# Designing a nanobody against a histidine triad protein

Our target is a histidine triad (HIT) protein from Methanoculleus.

Target sequence: MFGSPHLMFGARLRTNRPGHLLIIPYRHVADFFDATDAELAALLALVREAKTLLDDRFHPDGYNIGVNVRKAAGQTVMHLHLHVIPRYAGDVKDPRGGVRGAVPEKRVY

Starting nanobody, numbered sequentially along the chain: EVQLVESGGGLVQPGGSLRLSCAASDYTSNRLGMGWYRQAPGKGREFVAAIFRSGRLYYADSVKGRFTISRDNSKNTVYLQMNSLRAEDTAVYYCAALVVSPSKSEYWGQGTQVTVSS

Modelled complex:
Amino acid sequence: MFGSPHLMFGARLRTNRPGHLLIIPYRHVADFFDATDAELAALLALVREAKTLLDDRFHPDGYNIGVNVRKAAGQTVMHLHLHVIPRYAGDVKDPRGGVRGAVPEKRVY
Amino acid sequence: EVQLVESGGGLVQPGGSLRLSCAASDYTSNRLGMGWYRQAPGKGREFVAAIFRSGRLYYADSVKGRFTISRDNSKNTVYLQMNSLRAEDTAVYYCAALVVSPSKSEYWGQGTQVTVSS
């Protein structure tokens, strides 16, 4: 697999399920905070480009975007995965809190 | 599967110009973007330029202002216009395509040699 940590194509996309994209740097870097500036720029550019395709194909009503960093946050594969998760009106009963739901008692305040 | 065929490489003097072409075999809507990487002897591959489905263009800092990426959707082809070429631009230039797929997200051409020498 070709990859350069400085470059726009320094990451790949995979599908976890229909519409749920994973953006993954080519370099085997486990921790989001160890990614280079070039890798971070490529990841963010690909989030924007992925949204364009997802809007066209799946018409989501919103998105959650995030990274699990280390075991305490639920990282199970030690290779950085940036998640782009399409959301649809009514897909859960109470979507309030969004990413705060990673700590259920703190989802709403 | 996507097949990518580069052309347009060659020998050119410093300050000269070349135009690279990359024709893609597929017309599928799951292609996110196409672009160019290059690899000089003894170095890793580096990003040069990309054009995405959105129409957005991305350039490496080292080529901004000298190189222009464009596409012709009717020919399923992406171009790299290289102006004001320098010795450090000498490399094998690879076309790449990024797709949304469960198994393989990137495809590469075989490369075309660009040599900038007096």

Every structure and binding outcome here comes from a prediction, and none from an experiment.

## Design 1

We begin with Asn30Asp in the binder's CDR1, plus Leu98Phe and Pro102Tyr in CDR3. Asn30 grazes target Leu53 and Arg57, Leu98 packs against target Phe9, and Pro102 brushes target Thr15.

Predicted affinity increases, making this our incumbent, the design to beat. In a shifted pose, Asp30 forms a salt bridge with Arg57 and Tyr102 lies along the target's Thr15–Arg17 loop. Either could explain the gain, since Phe98 finds no steady partner.

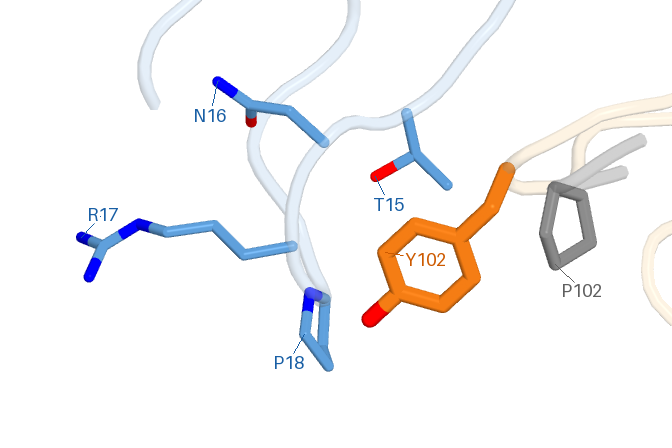
Pro102Tyr beside target Thr15, Asn16 and Arg17, with the old side chain gray, the new one orange and target residues blue. The close-ups each come from a single predicted structure, whose polar contacts are dashed; only those that persist from model to model count as bonds in the text.

## Design 2

Next come Phe98Leu, Ser105Thr and Glu106Asp, all in CDR3. Phe98 has no stable contact, Ser105 touches target Arg12 and hydrogen-bonds to Leu13's backbone, and Glu106 bonds to target Tyr26.

The modelled interaction gets weaker. As the binder shifts, Leu98 regains Phe9 and Asp106 keeps Tyr26, but Thr105 loses the backbone bond, a possible cause.

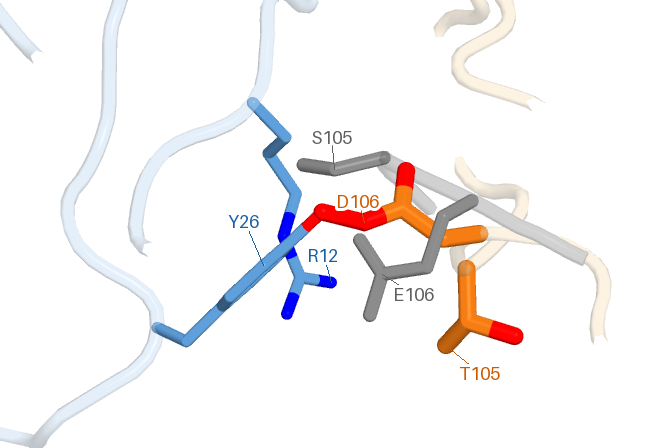
Ser105Thr and Glu106Asp near target Arg12 and Tyr26, with the old binder overlaid on the new pose.

## Design 3

Now we pair Phe98Leu with Arg31Ile and Gly33Met in CDR1. None of the outgoing residues touches the target consistently.

This comes out ahead in the prediction and becomes the incumbent. The pose moves, Met33 reaches target Met8, and Leu98 settles against target Met8 through Ala11 and Leu46, while Ile31 makes no steady contact. Better hydrophobic packing probably helps, though Leu98 also appeared in Design 2, so its context seems to matter.

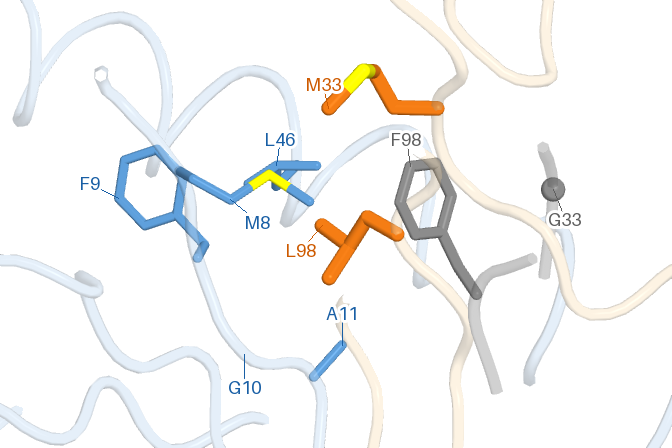
Phe98Leu and Gly33Met with target Met8 through Ala11 and Leu46.

## Design 4

Consider Leu32Ile, with Ser54Asn and Arg56Tyr in CDR2. Leu32 rests on the target helix at Leu46, Glu49, Ala50 and Leu53. Ser54 hydrogen-bonds to Glu49, and Arg56 forms a salt bridge with it, despite nearby target Arg48.

The result is a large predicted loss. The model cannot place the binder reliably, so we have no contacts to read, but disturbing so many partners of Glu49 is a plausible cause.

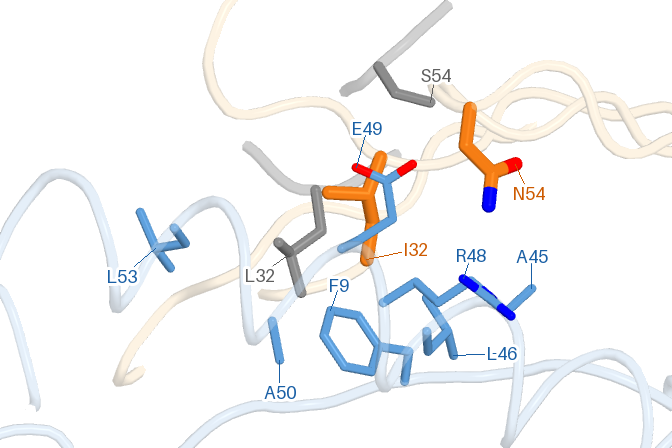
Leu32Ile and Ser54Asn near target Leu46, Glu49 and Leu53.

## Design 5

Here we make Asp30Asn, Leu32Ile and, in CDR2, Arg53Lys. Asp30 pairs with target Arg57, and Leu32 sits on the helix. Binder Arg53 hydrogen-bonds to target Glu49 and Thr52, packs on Leu53 and bridges to Asp56.

Predicted affinity decreases sharply. The binder repositions, both salt bridges disappear, and Ile32 moves to target Leu13. Losing these holds on the helix probably accounts for the drop.

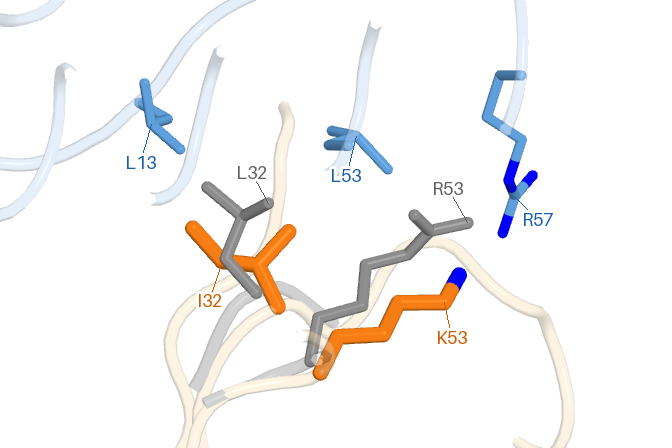
Leu32Ile and Arg53Lys near target Leu13, Leu53 and Arg57, with the old binder overlaid on the new pose.

## Design 6

What about Arg53Ile and Arg56Lys? These arginines form salt bridges with target Asp56 and Glu49, respectively.

The calculation strongly disfavors the pair. In an altered pose, Ile53 packs on target Thr52 and Leu53, while Lys56 hardly reaches Glu49. Packing apparently cannot replace the lost polar bonds.

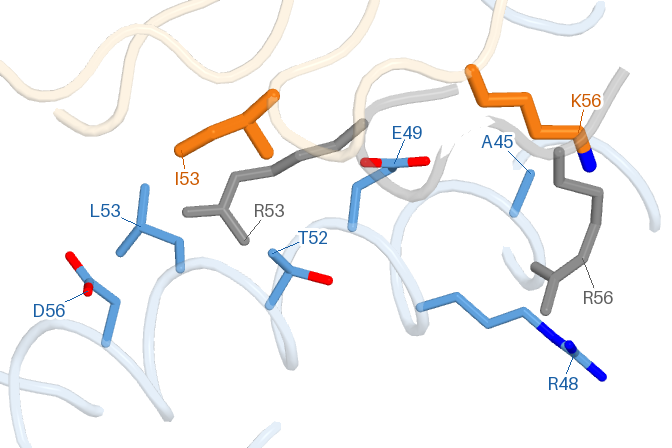
Arg53Ile and Arg56Lys with target Glu49, Thr52, Leu53 and Asp56.

## Design 7

We try Leu32Ile, Phe52Leu and Tyr102Pro. Leu32 and CDR2's Phe52 share the target helix, with Phe52 on Ala45 and Glu49. Tyr102 covers target Leu13 through Thr15.

The modelled interaction gets much weaker. Ile32 keeps only Leu53, Leu52 keeps only Glu49, and Pro102 skims the loop. Each covers less of the target, so the cost may be shared.

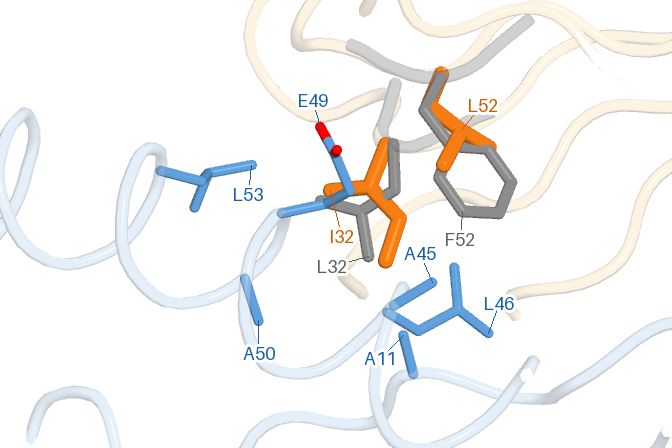
Leu32Ile and Phe52Leu against target Ala45, Leu46, Glu49 and Leu53.

## Design 8

The mutations are Asp30Trp, Arg53Lys and Ser103Asn. Asp30 and Arg53 pair with target Arg57 and Asp56, while Ser103 grazes target Arg12.

This falls far behind in the prediction. The pose changes, Trp30 packs on target Leu53, Arg57 and Phe58, and Asn103 loses touch. Lys53 keeps the Asp56 bridge but not the hydrogen bonds, suggesting that arginine supplies more than charge.

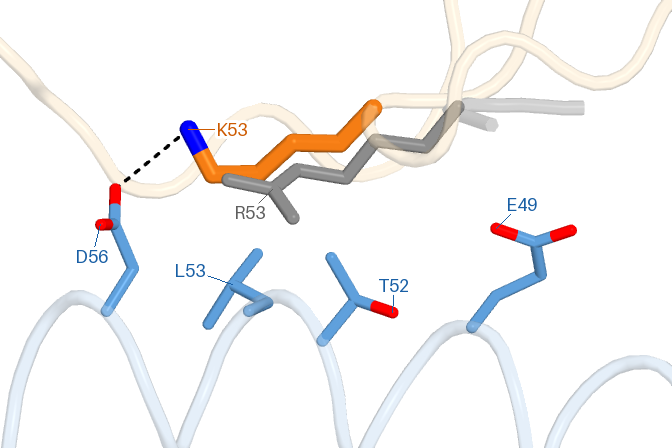
Arg53Lys with target Glu49, Thr52, Leu53 and Asp56.

## Design 9

Take Ser29Tyr in CDR1 and Phe52Ile. Ser29 lightly touches target Leu53, and Phe52 lies over target Ala45 and Glu49.

We get a predicted loss. Tyr29 remains peripheral, Ile52 gives up Ala45, and binder Met33 and Leu98 lose target Met8. The flat phenyl ring may fit this helix better than a branched chain.

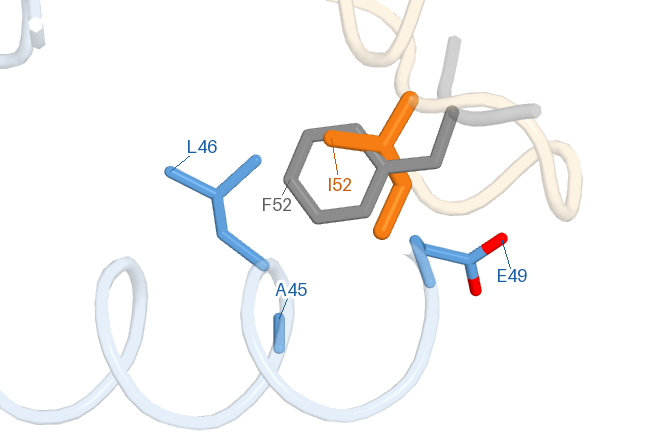
Phe52Ile beside target Ala45, Leu46 and Glu49.

## Design 10

Now come Arg53Lys, Leu98Gln and Tyr102Gln. Arg53 holds the target helix, Leu98 packs on target Met8 through Ala11 and Leu46, and Tyr102 covers Leu13 through Thr15.

Predicted affinity drops steeply. With the binder displaced, Lys53 disengages, Gln98 bonds to target Tyr26 and Ala11's backbone, and Gln102 to Asn16's backbone. These bonds seem a poor trade for hydrophobic packing and the arginine's network.

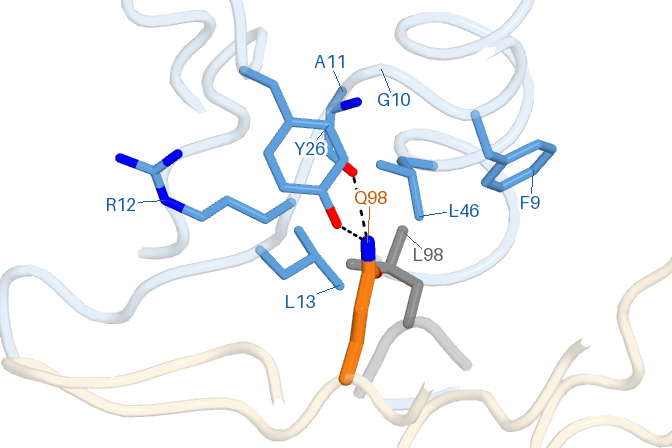
Leu98Gln with target Phe9, Ala11, Tyr26 and Leu46.

## Design 11

We turn to Leu32Met, Ser101Ile and Ser105Tyr. Leu32 contacts the helix. In CDR3, Ser101 pairs backbone to backbone with target Ala11 and Leu13, and Ser105 touches Gly10 and bonds to Ala11's backbone.

The design is heavily disfavored by the calculation. The pose shifts, Met32 loses Leu46 and Leu53, Ile101 detaches, and Tyr105 merely packs on target Arg12. The larger side chains may keep CDR3 from pairing with the target strand.

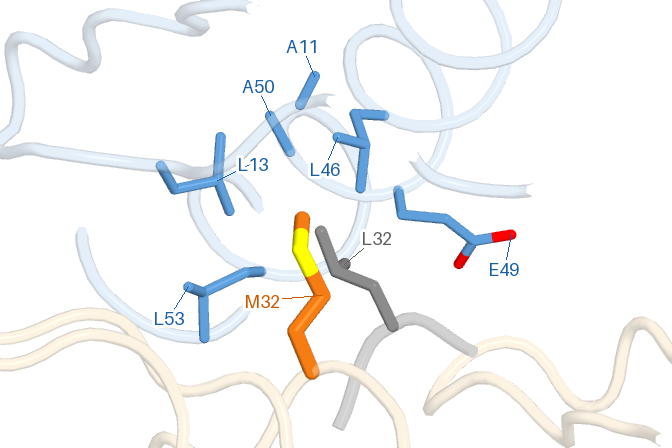
Leu32Met among target Leu13, Leu46, Glu49, Ala50 and Leu53.

## Design 12

This time it is Arg53Lys, Ser101Lys and Ser105Pro. Arg53 bonds to the target helix, and both serines bond to the target strand.

Again the modelled interaction weakens greatly. In a new pose, Lys53 retains the Asp56 bridge, Lys101 just reaches target Thr15, and Pro105, which cannot donate a hydrogen bond, packs on Leu13. Losing the strand bonds likely contributes.

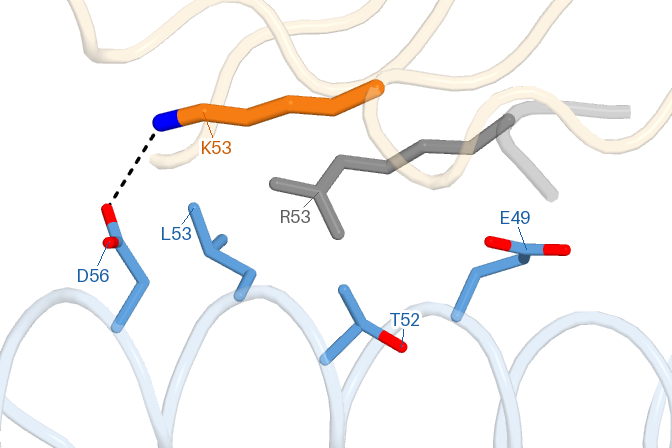
Arg53Lys near target Glu49, Thr52, Leu53 and Asp56.

## Design 13

Next are Asp30Tyr, Val99Trp and Val100Ile. Asp30 pairs with target Arg57. In CDR3, Val99 brushes target Ala11, and Val100 packs on Leu13, Leu21 and Leu53.

The predicted loss is large. Tyr30 packs on Arg57 without a salt bridge, and the other two keep their predecessors' partners. Some binder contacts with target His6 and Met8 vanish, but these modest changes do not readily explain the drop.

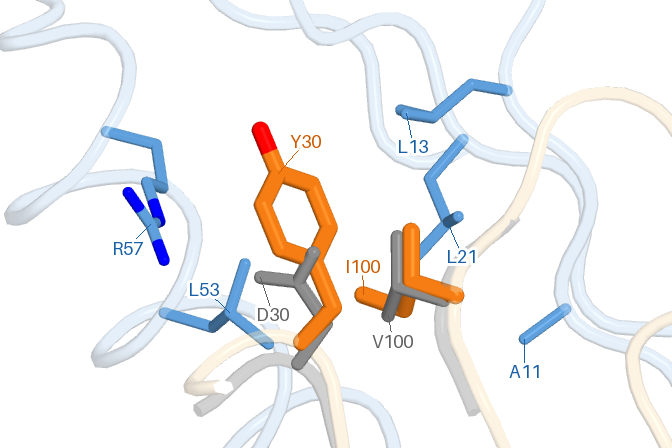
Val100Ile and Asp30Tyr with target Leu13, Leu21, Leu53 and Arg57.

## Design 14

We test Asp30Glu and Ser103Thr. Asp30 bridges to target Arg57, and Ser103 grazes target Arg12.

Predicted affinity is essentially unchanged, and the incumbent stays. Thr103 still grazes Arg12, while Glu30 only brushes Arg57 and Leu53. The salt bridge itself therefore looks dispensable, although the negative charge may still help.

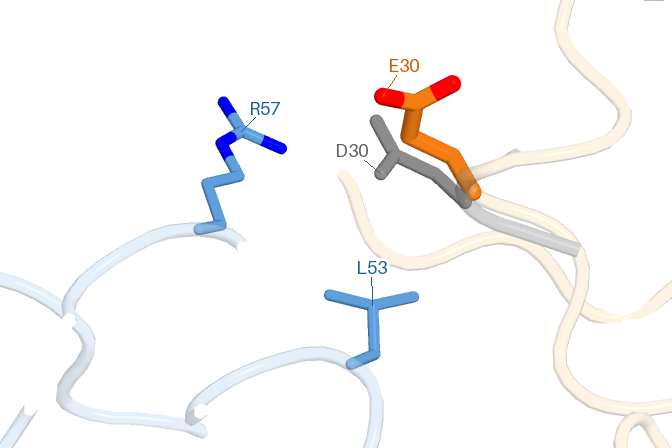
Asp30Glu near target Leu53 and Arg57.

## Design 15

Here are Tyr58Trp in CDR2 and Ser105Thr. Tyr58 rests on target Ala45, while Ser105 touches target Gly10 and bonds to Ala11's backbone.

The modelled interaction gets stronger, and we carry both forward. Trp58 lies over target Ala41 and Ala42, whose small side chains leave room for a broad ring. Thr105 keeps its backbone bond, unlike in Design 2, and adds Arg12, while binder Glu106 gains target Phe9 and Gly10. Either mutation could be responsible.

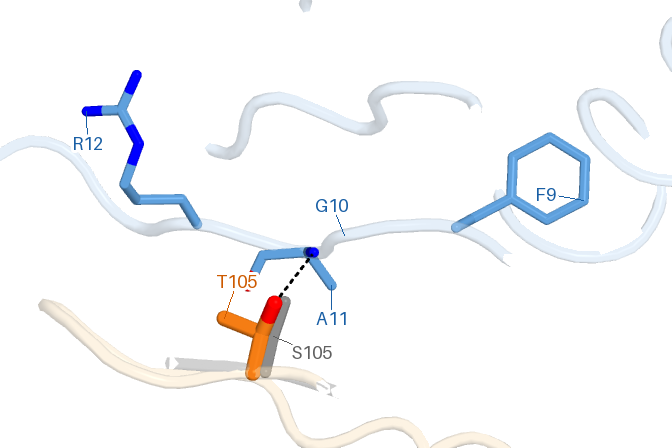
Ser105Thr alongside target Phe9 through Arg12.

## Design 16

On this incumbent we make Ser54Tyr and Leu98Trp. Ser54 hydrogen-bonds to target Glu49, and Leu98 packs on target Phe9 through Ala11 and Leu46.

The pair comes out well behind in the prediction. Tyr54 keeps only the backbone bond to Glu49, Trp98 loses Gly10 and Ala11, and binder Arg53 releases target Thr52 and Asp56. Crowding by the rings is a reasonable guess.

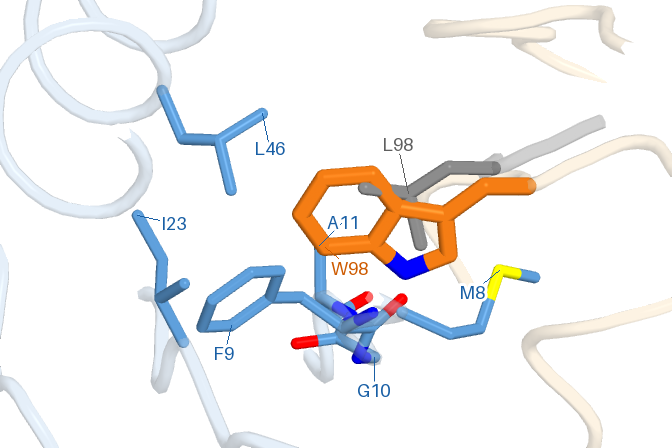
Leu98Trp with target Met8 through Ala11 and Leu46.

## Design 17

Consider Ser29Trp, Leu98Arg and Val100Phe. Ser29 skims target Leu53, Leu98 sits between the target's strand and helix, and Val100 touches target Leu13, Leu21 and Leu53.

Predicted affinity decreases substantially. The binder shifts, Trp29 finds no partner, and Phe100 swaps Leu13 for Ala11 and Ala50. Arg98 turns to target Tyr26 and Leu7's backbone, probably because its charge suits the hydrophobic patch poorly.

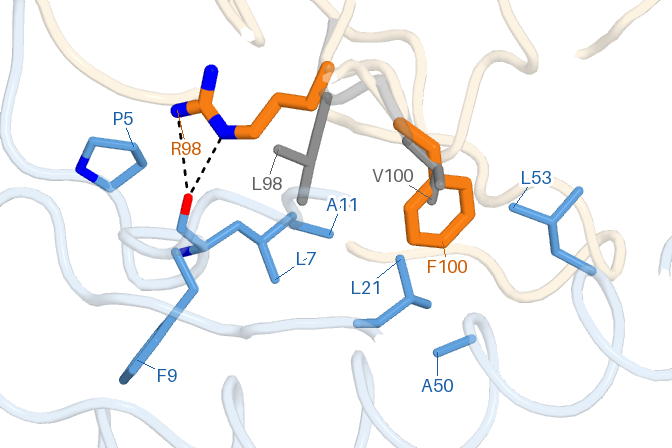
Val100Phe and Leu98Arg near target Leu7, Phe9, Leu21 and Leu53.

## Design 18

Now we try Phe52Tyr and Ser101Thr. Phe52 covers target Ala45, Leu46 and Glu49, and Ser101 pairs with the backbone of target Ala11 and Leu13.

The calculation disfavors this by a wide margin. Tyr52 retains only Glu49, and Thr101 only the Leu13 bond. Adding just a hydroxyl and a methyl appears to upset a close fit at one or both sites.

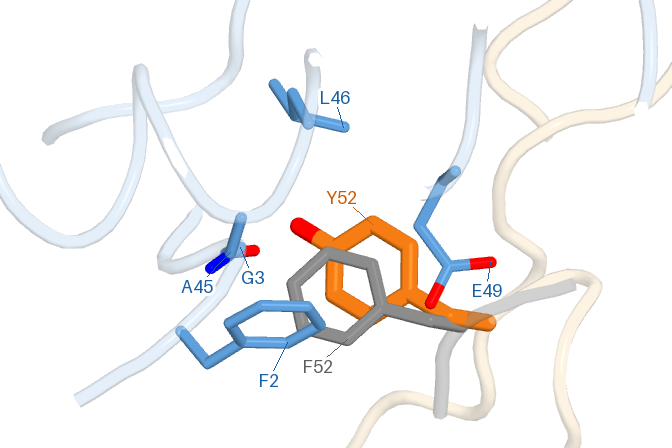
Phe52Tyr beside target Ala45, Leu46 and Glu49.

## Design 19

We make Ser54His, Ala97Met and Ser101Trp. Ser54 bonds to target Glu49, CDR3's Ala97 brushes target Met8, and Ser101 pairs with the strand.

The modelled interaction becomes far weaker. In a shifted pose, His54 trades Glu49 for target Thr52, and neither Met97 nor Trp101 makes steady contact. Bulk in place of the serines probably disrupts both attachments.

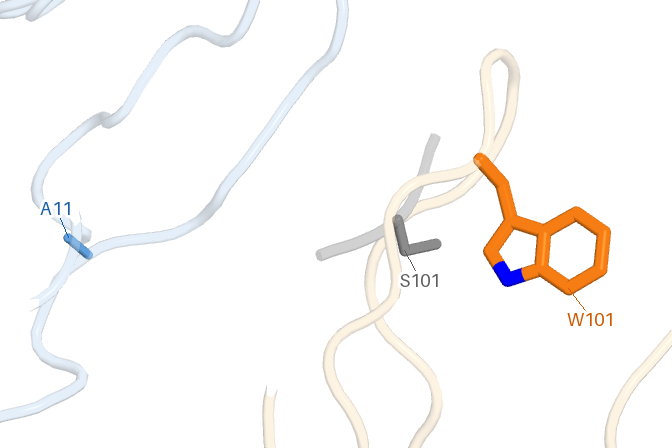
Ser101Trp near target Ala11.

## What this target wants

The best is Design 15, with a confidently modelled interface and predicted affinity far above the start. It carries Asn30Asp, Arg31Ile, Gly33Met, Tyr58Trp, Pro102Tyr and Ser105Thr.

Final sequence: EVQLVESGGGLVQPGGSLRLSCAASDYTSDILMMGWYRQAPGKGREFVAAIFRSGRLWYADSVKGRFTISRDNSKNTVYLQMNSLRAEDTAVYYCAALVVSYSKTEYWGQGTQVTVSS

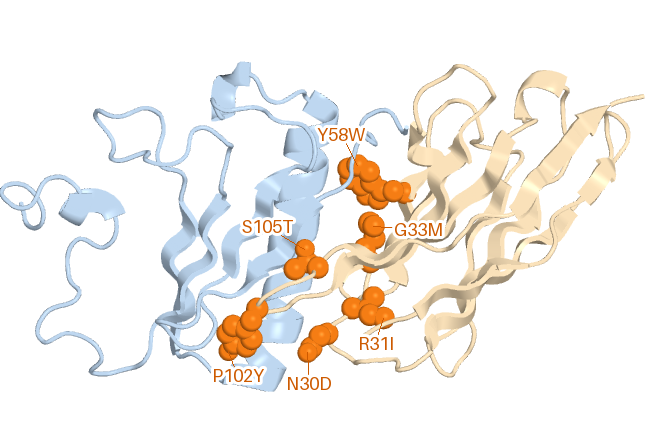
The final complex, with the target pale blue, the binder pale orange and side chains that differ from the start as orange spheres.

Because mutations always came in groups, each preference is an inference. Along the target helix, the predictions favor binder Leu32 and Phe52 for packing, and Trp58 over Ala41 and Ala42. They favor Ser54 and Arg56 at target Glu49, and Arg53 linking Glu49, Thr52 and Asp56. Near target Arg57, either acid serves at binder position 30.

Along the target strand, they favor hydrophobic Leu98 and Val100, a small Ser101 for backbone pairing, and threonine or serine at 105 bonded to Ala11. Binder Tyr102 covers the adjoining loop, while Met33 and the framework's Tyr37, Phe47 and Trp108 meet target Pro5, Leu7 and Met8.

The predictions argue against polar or charged residues at binder position 98, anything larger than serine at 54 or 101, and even conservative swaps at 32, 52 and 53.